A phenylalanine supplies the only aromatic side chain in this site on a MoaD/ThiS family protein from Euzebya. It sits in a loop just ahead of a run of acidic residues, beside a helical surface that mixes charged and nonpolar groups. The binder is a nanobody (VHH), numbered sequentially along its chain rather than by an antibody scheme. Every structure and outcome here is a computer prediction of binding, and nothing has been measured.

Target sequence: MASTTVRLPGVLRPAIGGVREVSVNGTTVREAVEDLCRQHPTLTVRLFDEDGHLRRHVLCVHNGATTRLDDELALADGDELAILPAVSGG

Starting nanobody: EVQLVESGGGLVQTGDSLRLSCAASGSLSDDSSMAWFRQAPGKQRELVARVDYDGNAHYADFAKVRFTISRDTAKQTVYLQMSSLRPEDTAVYYCAVLEPFRQYWGQGTQVTVSS

The two are predicted to dock like this:
Amino acid sequence: MASTTVRLPGVLRPAIGGVREVSVNGTTVREAVEDLCRQHPTLTVRLFDEDGHLRRHVLCVHNGATTRLDDELALADGDELAILPAVSGG
Amino acid sequence: EVQLVESGGGLVQTGDSLRLSCAASGSLSDDSSMAWFRQAPGKQRELVARVDYDGNAHYADFAKVRFTISRDTAKQTVYLQMSSLRPEDTAVYYCAVLEPFRQYWGQGTQVTVSS
């Protein structure tokens, strides 16, 4: 079990009271994001589709590398996690 | 599998009150939050209020004064008491159960507020 913070993009901060980051726990990155959504349930709607997959316009970044949360990336204390908007061409 | 059934919508006059109910079938975790969202024609679905398993509630700014959410955990039911209704509250109201990585939605109940 590791502890870290998840930094959130400005567009999501109103949904969680304006905070810039949330402290989370997990043994994997996926579990840490699960803890984030447990603390702030409306983020489930914003981050995941109705099939439970990370939305295409949402990026999860772990130590500078993107993940779609479909793997078992280990989480260590002091890891960097961020949720970022993905900008697609339009 | 969780299924949600809303009831209580209808046509009312400006100033009236309505109480919406939503019952969930299936097992809900103690991580679950129950919520009401609404969607007016041509607008995006927006949160009205949510309540966690322990009964702590959160409201959108427009709902803070006029609406009250409550949850009966034993009956797996969430309620939305709407007071002082206005024409701008006209929308389809959706019940939702939110868990980490999982979301369940009802079919919606129409609320129409005439002047």

At the start, the binder's CDR3 lies across the target's helical residues and reaches the loop from F48 to E50. CDR1 meets target R38 and P41, CDR2 also touches P41, and the framework rests against target T42, V45 and E50. All mutations are in the binder. Each variant is built from, and compared with, the best design so far, called the incumbent.

## Asparagine at 101

What does F101->N do in CDR3? The variant ranks far worse, and the starting design remains the incumbent. F101 lies against target R30, V33, E34 and F48, whereas the asparagine variant has no reliable pose. A small amide probably cannot replace a ring that covers both nonpolar residues and the carbon stems of charged ones.

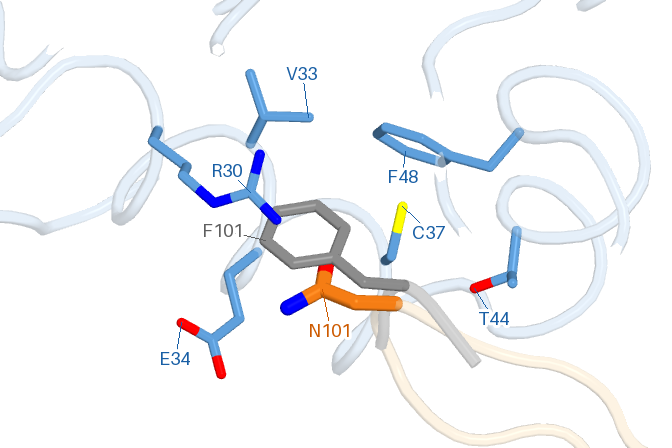
F101->N is laid onto the incumbent's pose near target R30, V33, E34 and F48, with the old side chain gray, the new one orange and target residues blue. Only one of the repeated predictions is pictured each time, with dashes for its possible hydrogen bonds; some don't hold up in repeat predictions, and the text doesn't count them.

## Proline at 103

How does Q103->P fare, further along CDR3? It ranks better and becomes the incumbent. The glutamine hydrogen-bonds to the backbone of target F48 and D49 and touches E50. Proline gives up those bonds and nestles against target T44, F48 and D49, while binder R102 gains contact with target E50 and D51, including a hydrogen bond to the E50 backbone. The rigid ring may shape CDR3 to suit the target's loop.

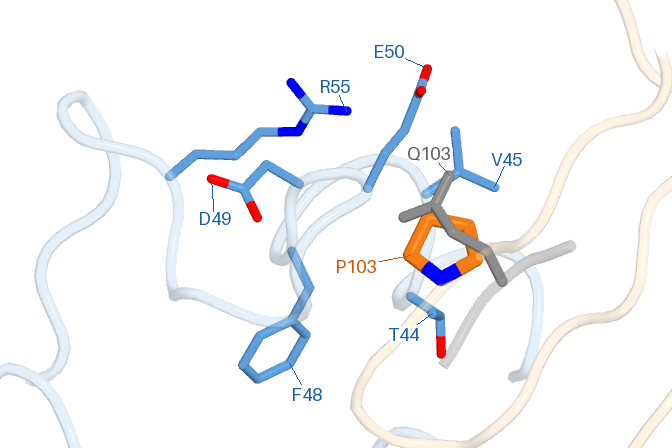
Q103->P is shown with target T44, V45, F48, D49 and E50.

## Changes at 33, 98 and 101

What happens when S33->D in CDR1 joins L98->V and F101->Y in CDR3? The calculation strongly disfavors the set, which is dropped. In the incumbent, binder S33 and L98 flank target P41, and F101 covers the patch around target V33 and F48. The variant cannot be placed with confidence, and its added charge, shorter side chain and extra hydroxyl cannot be judged separately here.

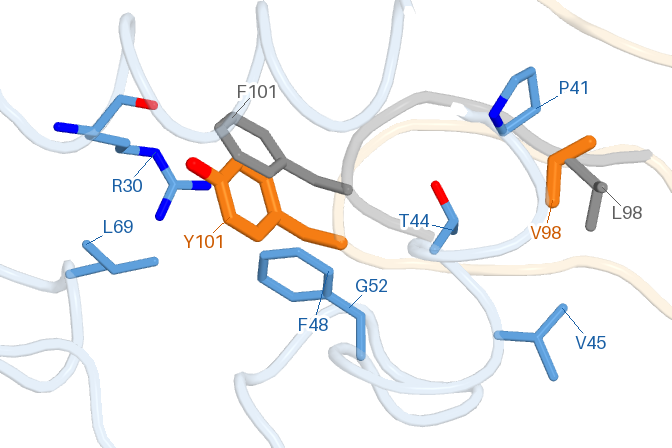
F101->Y and L98->V are laid onto the incumbent's pose near target R30, P41, V45 and F48.

## Valine at 98

And L98->V by itself? It too ranks far worse, so leucine stays. L98 rests on target P41, and with valine no dependable pose emerges. Valine is nonpolar but shorter, and it branches next to the backbone, so reach and shape probably matter. This mutation could alone account for the previous result.

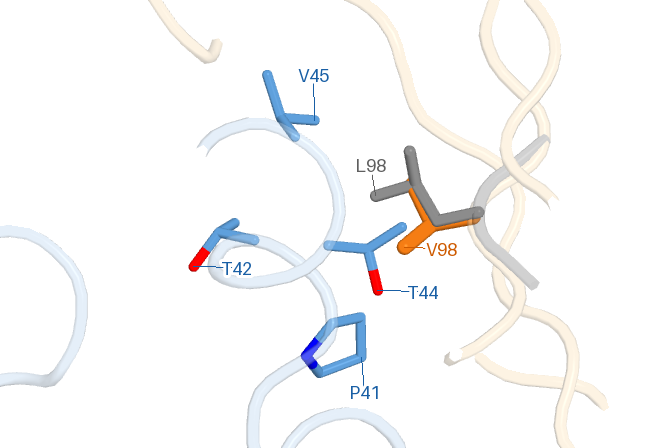
L98->V is laid onto the incumbent's pose beside target P41, T42, T44 and V45.

## Aspartate at 98

What about a charge there, with L98->D? The mutation is predicted to destabilize the complex severely and is set aside. The binder's position again becomes uncertain. Aspartate branches much as leucine does, but the ring of target P41 offers a carboxylate nothing to pair with, which likely makes burying it costly.

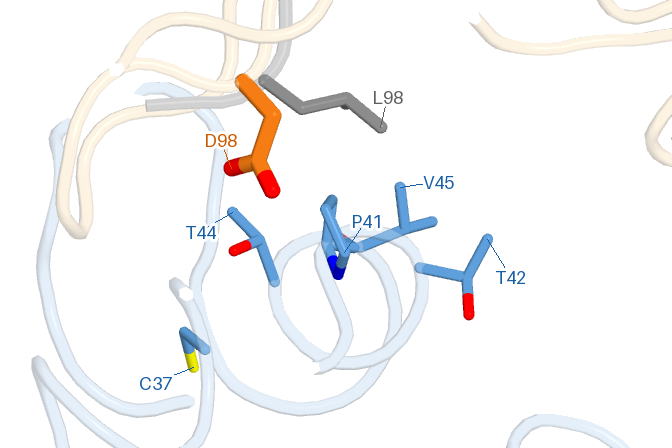
L98->D is laid onto the incumbent's pose near target C37, P41, T44 and V45.

## Asparagine at 33

How does CDR1 respond to S33->N? The variant outperforms the incumbent in silico and replaces it. Serine and asparagine both lie against target P41. The amide is a little larger and still neutral, but the contacts do not explain the gain.

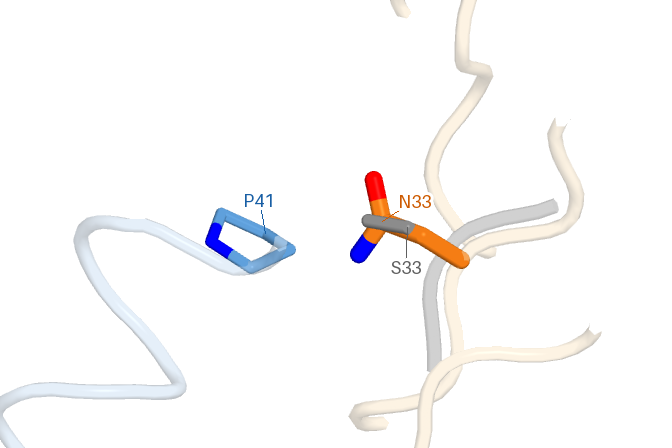
S33->N is shown beside target P41.

## Changes at 98, 100 and 101

What follows from L98->R, P100->D and F101->Y together in CDR3? The variant ranks far worse and is discarded, with no trustworthy pose. In the incumbent, L98 meets target P41, F101 covers the patch around target F48, and P100 touches target E34 and makes a backbone hydrogen bond to target T44. Arginine beside a nonpolar ring and aspartate beside a glutamate are both plausible liabilities, though neither is isolated.

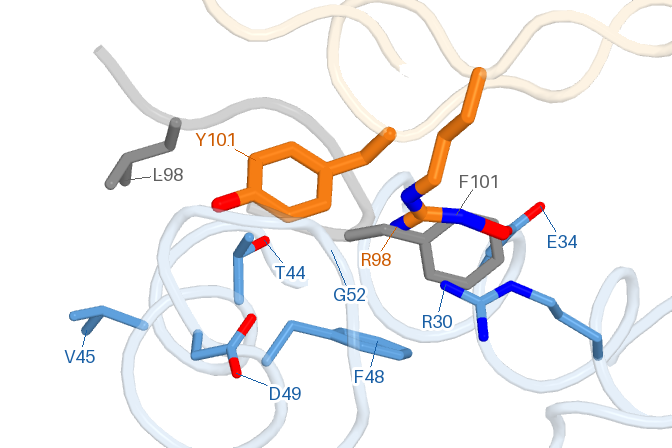
F101->Y and L98->R are shown with target R30, E34, T44, V45 and F48.

## Alanine at 100

What is the effect of P100->A alone? It underperforms by a wide margin in silico, and proline is retained. Alanine keeps both the contact with target E34 and the backbone hydrogen bond to target T44, so the contacts leave the drop unexplained. One possibility is that proline's ring holds CDR3 in a useful shape.

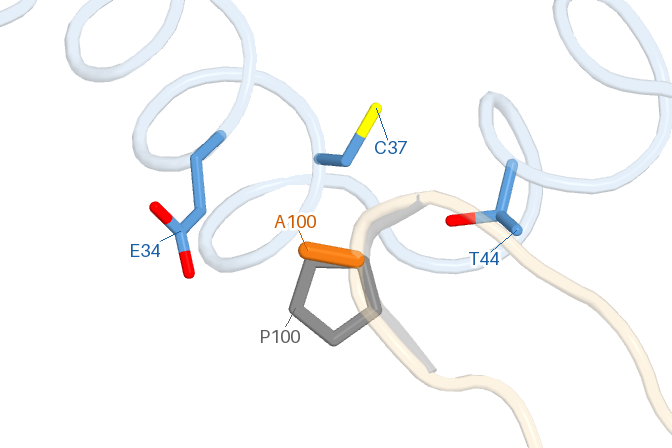
P100->A is shown with target E34, C37 and T44.

## Lysine at 102

How does R102->K, a swap of positive side chains in CDR3, compare? It ranks worse, and the incumbent stands. Arginine lies along target E50, D51 and G52 and hydrogen-bonds to the E50 backbone. Lysine keeps D51 and G52 but loses E50. Both charges suit an acidic loop, so arginine's broader hydrogen-bonding tip may make the difference in this setting.

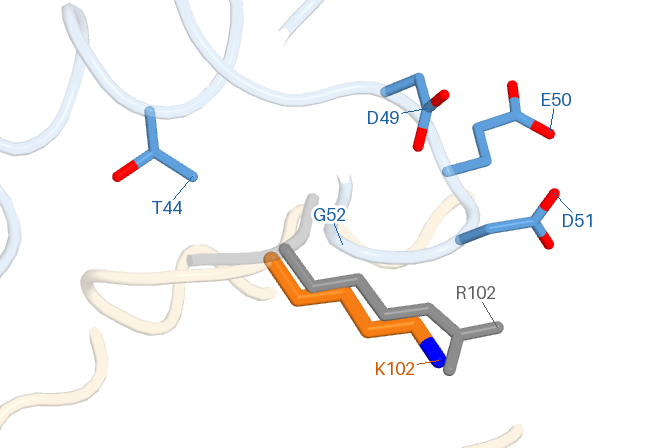
R102->K is shown with target D49, E50, D51 and G52.

## Glycine at 103

What does P103->G bring? The calculation disfavors it heavily, so proline stays. P103 sits against target T44, V45, F48 and D49, while glycine only grazes T44 and V45. Binder L98 picks up target T42, but binder R102 loses target E50 and G52, and framework W105 also loses E50. Removing the ring probably both leaves a gap and loosens CDR3.

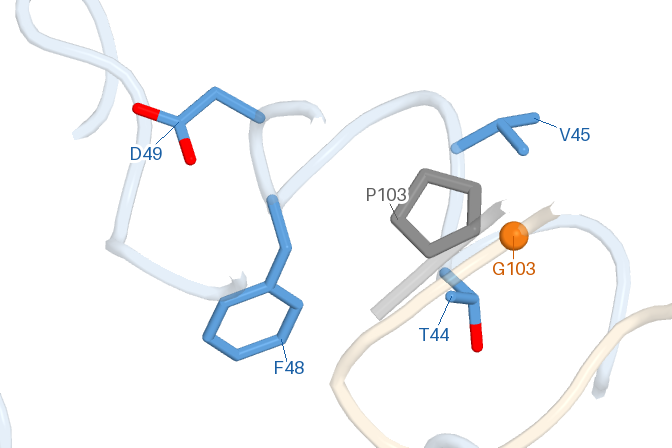
P103->G is shown with target T44, V45, F48 and D49.

## Changes at 31, 101 and 102

What comes of combining D31->S in CDR1 with F101->L and R102->K in CDR3? This variant is favored by the calculation, and all three mutations enter the incumbent.

D31 forms a salt bridge with target R38 but also sits near the like charge of target E34. Serine removes that opposition and hydrogen-bonds to R38. L101 covers the same target residues as phenylalanine, and K102 again loses target E50. Binder F37, in the framework, gains target V45, and binder P100 gains target C37 and R38. Since R102->K ranks worse alone, the benefit plausibly comes from the other mutations or the combination, but none can be credited individually.

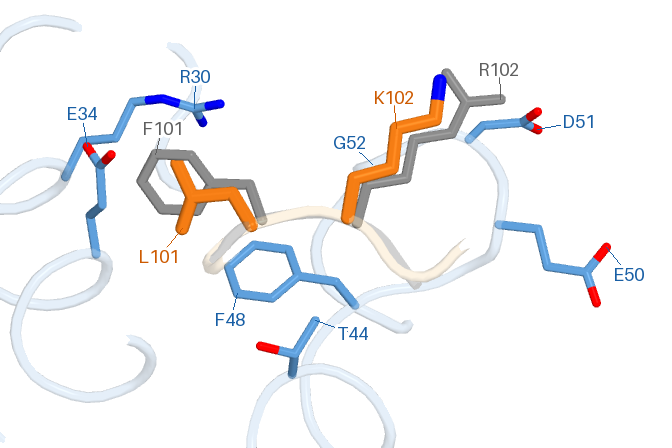
F101->L and R102->K are shown with target R30, E34, F48, E50, D51 and G52.

## Proline at 101

How does L101->P perform? It ranks far worse and is not kept. Leucine reaches target R30, V33, E34 and F48, but proline meets only E34 and F48. Although binder K102 gains target E50, binder S31 loses its hydrogen bond to target R38, E99 its backbone bond to target T44, and P100 its contact with target E34. Proline seems both too short and too restrictive here.

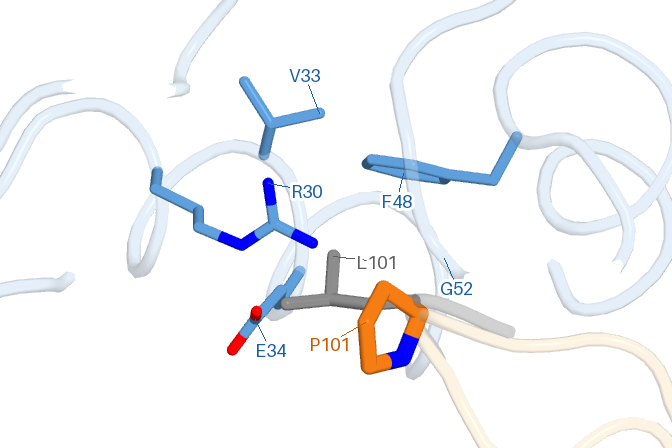
L101->P is shown with target R30, V33, E34 and F48.

## Leucine at 100

What changes with P100->L? The variant underperforms in silico, leaving the incumbent in place. Leucine retains target E34 and R38 and the backbone hydrogen bond to T44, but loses target C37, and binder S31 parts from target R38. Its bulk may replace some of proline's packing, more than alanine can, without reproducing the ring's shape.

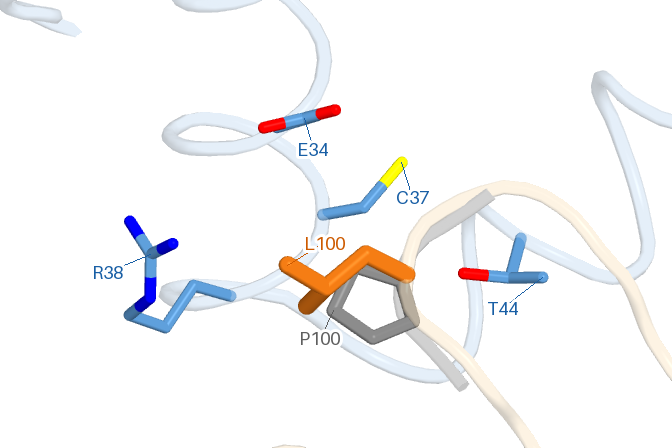
P100->L is shown with target E34, C37, R38 and T44.

## Tryptophan at 100

And an aromatic side chain, with P100->W? It is predicted to destabilize the complex greatly and is rejected. Proline fits against target E34, C37 and R38, whereas the tryptophan variant has no credible pose. The indole is probably too large for a position so close to the target's helix.

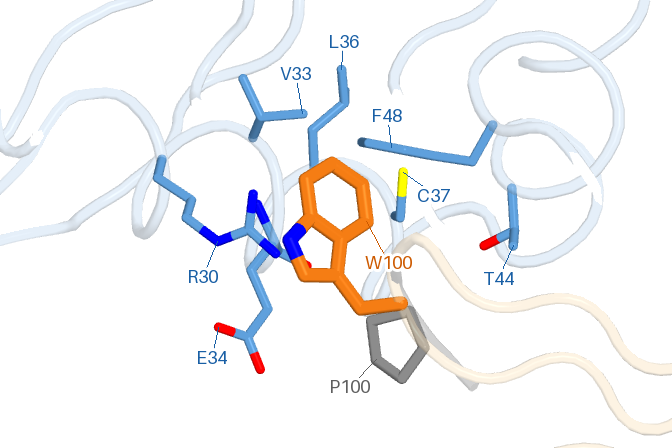
P100->W is laid onto the incumbent's pose near target V33, E34, C37, T44 and F48.

## Changes at 50, 99 and 101

Where does R50->T in CDR2, with E99->H and L101->D in CDR3, leave the design? It ranks far worse, and none of these is adopted. In the incumbent, binder R50 touches target P41, the E99 backbone bonds to target T44, and L101 covers the patch around target F48. The variant yields no reliable pose. Aspartate on a greasy patch beside target E34 is a reasonable suspect, but the mutations are not separated.

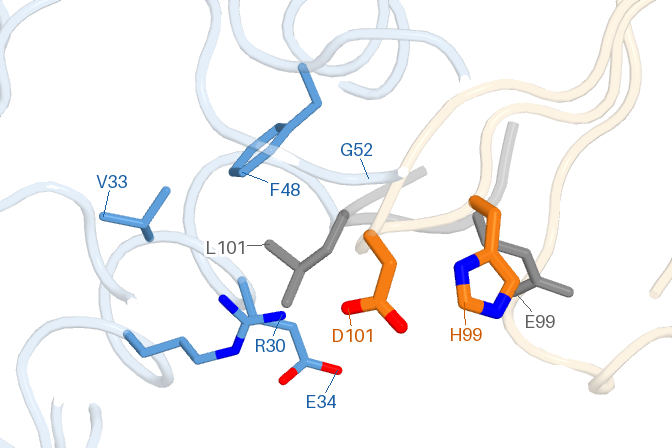
L101->D and E99->H are laid onto the incumbent's pose near target R30, V33, E34 and F48.

## Valine at 99

What does E99->V do in CDR3? The calculation disfavors it, and glutamate remains. Both residues hydrogen-bond to target T44 through the backbone. With valine, however, binder P100 loses its own backbone bond to T44, and binder S31 loses its hydrogen bond to target R38. The effect looks indirect, perhaps a shift in the shape of CDR3.

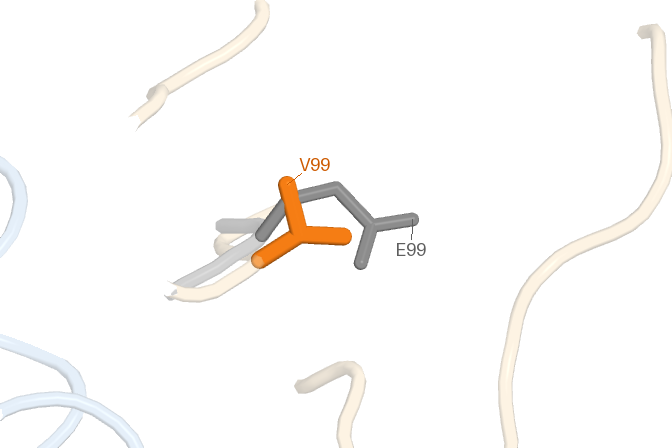
E99->V is shown with no target residue close enough to be drawn.

## Changes at 100, 101 and 103

How do P100->A, L101->S and P103->A fare together in CDR3? The variant ranks far below the incumbent and is dropped. A100 loses target C37, and A103 leaves target F48 and D49, only brushing T44 and V45. S101 gains hydrogen bonds to target R30 and E34 but loses V33. Binder S31 also loses its bond to target R38, F37 leaves target V45, and K102 leaves target D51. The new polar bonds apparently cannot offset the lost packing and rigidity.

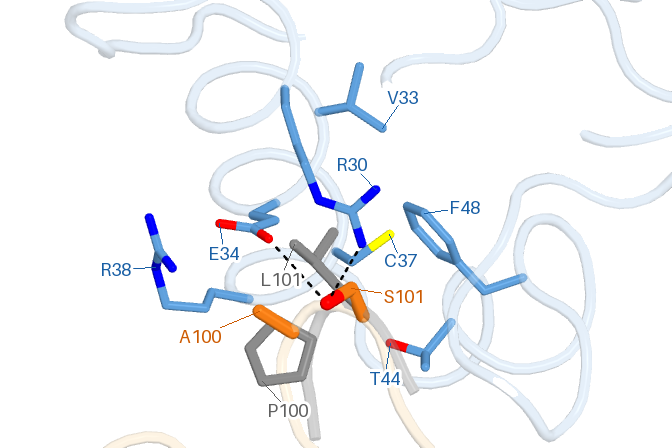
L101->S and P100->A are shown with target R30, V33, E34, C37 and F48.

## Changes at 50, 98 and 101

What results from R50->S in CDR2 plus L98->Q and L101->F in CDR3? The combination underperforms badly in silico, so the incumbent holds. No dependable pose is found. Phenylalanine serves at 101 in earlier incumbents, so suspicion falls more on replacing binder R50 and L98, both of which rest on target P41.

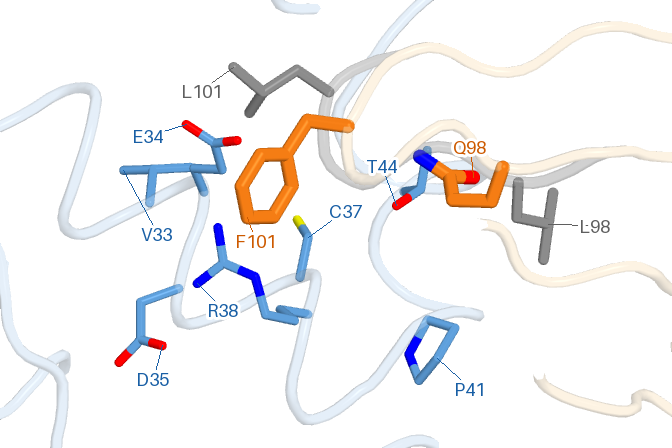
L101->F and L98->Q are laid onto the incumbent's pose near target V33, E34, C37 and P41.

## Changes at 98, 101 and 102

What is the result of L98->Y, L101->S and K102->R in CDR3? The variant ranks far worse and is not carried forward, its pose being uncertain. Arginine at 102, beside target D51 and G52, is favored in the earlier direct comparison. A bulky tyrosine at target P41 and a small serine on the patch around target F48 are therefore likelier causes, though unproven.

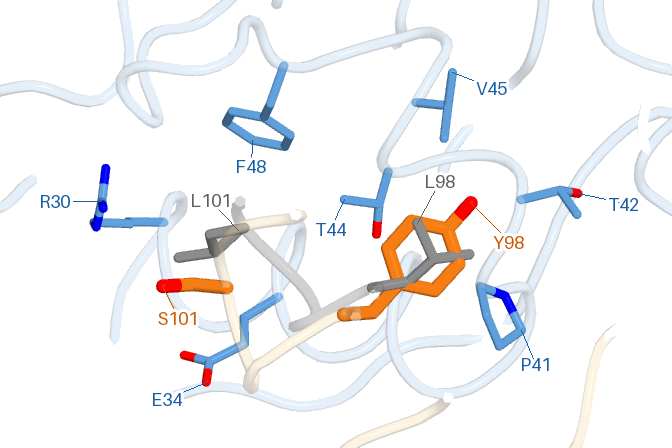
L101->S and L98->Y are laid onto the incumbent's pose near target R30, E34, P41 and F48.

## The best design and what the target wants

The best design carries D31->S, S33->N, F101->L, R102->K and Q103->P. It ranks far better than the start, and its interface is predicted with confidence.

Final nanobody: EVQLVESGGGLVQTGDSLRLSCAASGSLSDSSNMAWFRQAPGKQRELVARVDYDGNAHYADFAKVRFTISRDTAKQTVYLQMSSLRPEDTAVYYCAVLEPLKPYWGQGTQVTVSS

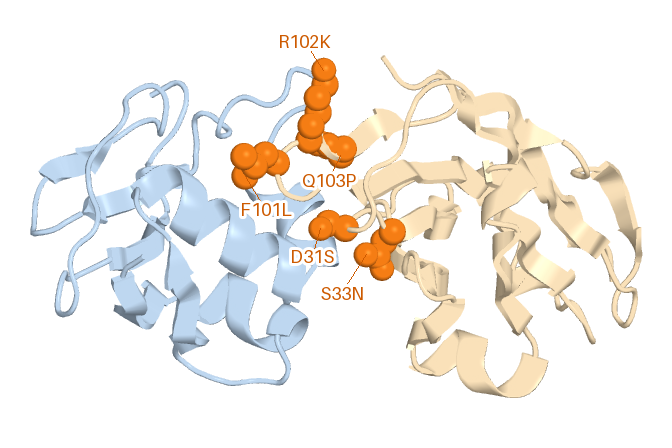
The whole final complex is shown with the target pale blue, the binder pale orange and the side chains that differ from the start as orange spheres.

The predictions favor an interface carried by binder positions 98 to 103. They call for leucine at 98 against target P41, and a sizeable nonpolar side chain, leucine or phenylalanine, at 101 over target R30, V33, E34 and F48. Proline is favored at 100, against the target's helix, and at 103, against target T44, F48 and D49. Glutamate is preferred to valine at 99, whose backbone bonds to target T44. A positive residue at 102 faces the acidic loop, with arginine ahead in the isolated comparison even though the best design carries lysine.

Around this core, asparagine at 33 is favored beside target P41, and serine at 31 suits target R38, though that evidence comes only from a combination. Binder R50 and framework F37, L47 and W105 complete the predicted contact surface.

The calculations argue against shortening or charging 98, putting a small polar residue or proline at 101, replacing the proline at 100 with smaller or bulkier side chains, and stripping 103 down to glycine. Despite the many charges around this site, they favor close nonpolar packing from a CDR3 that appears to hold its shape.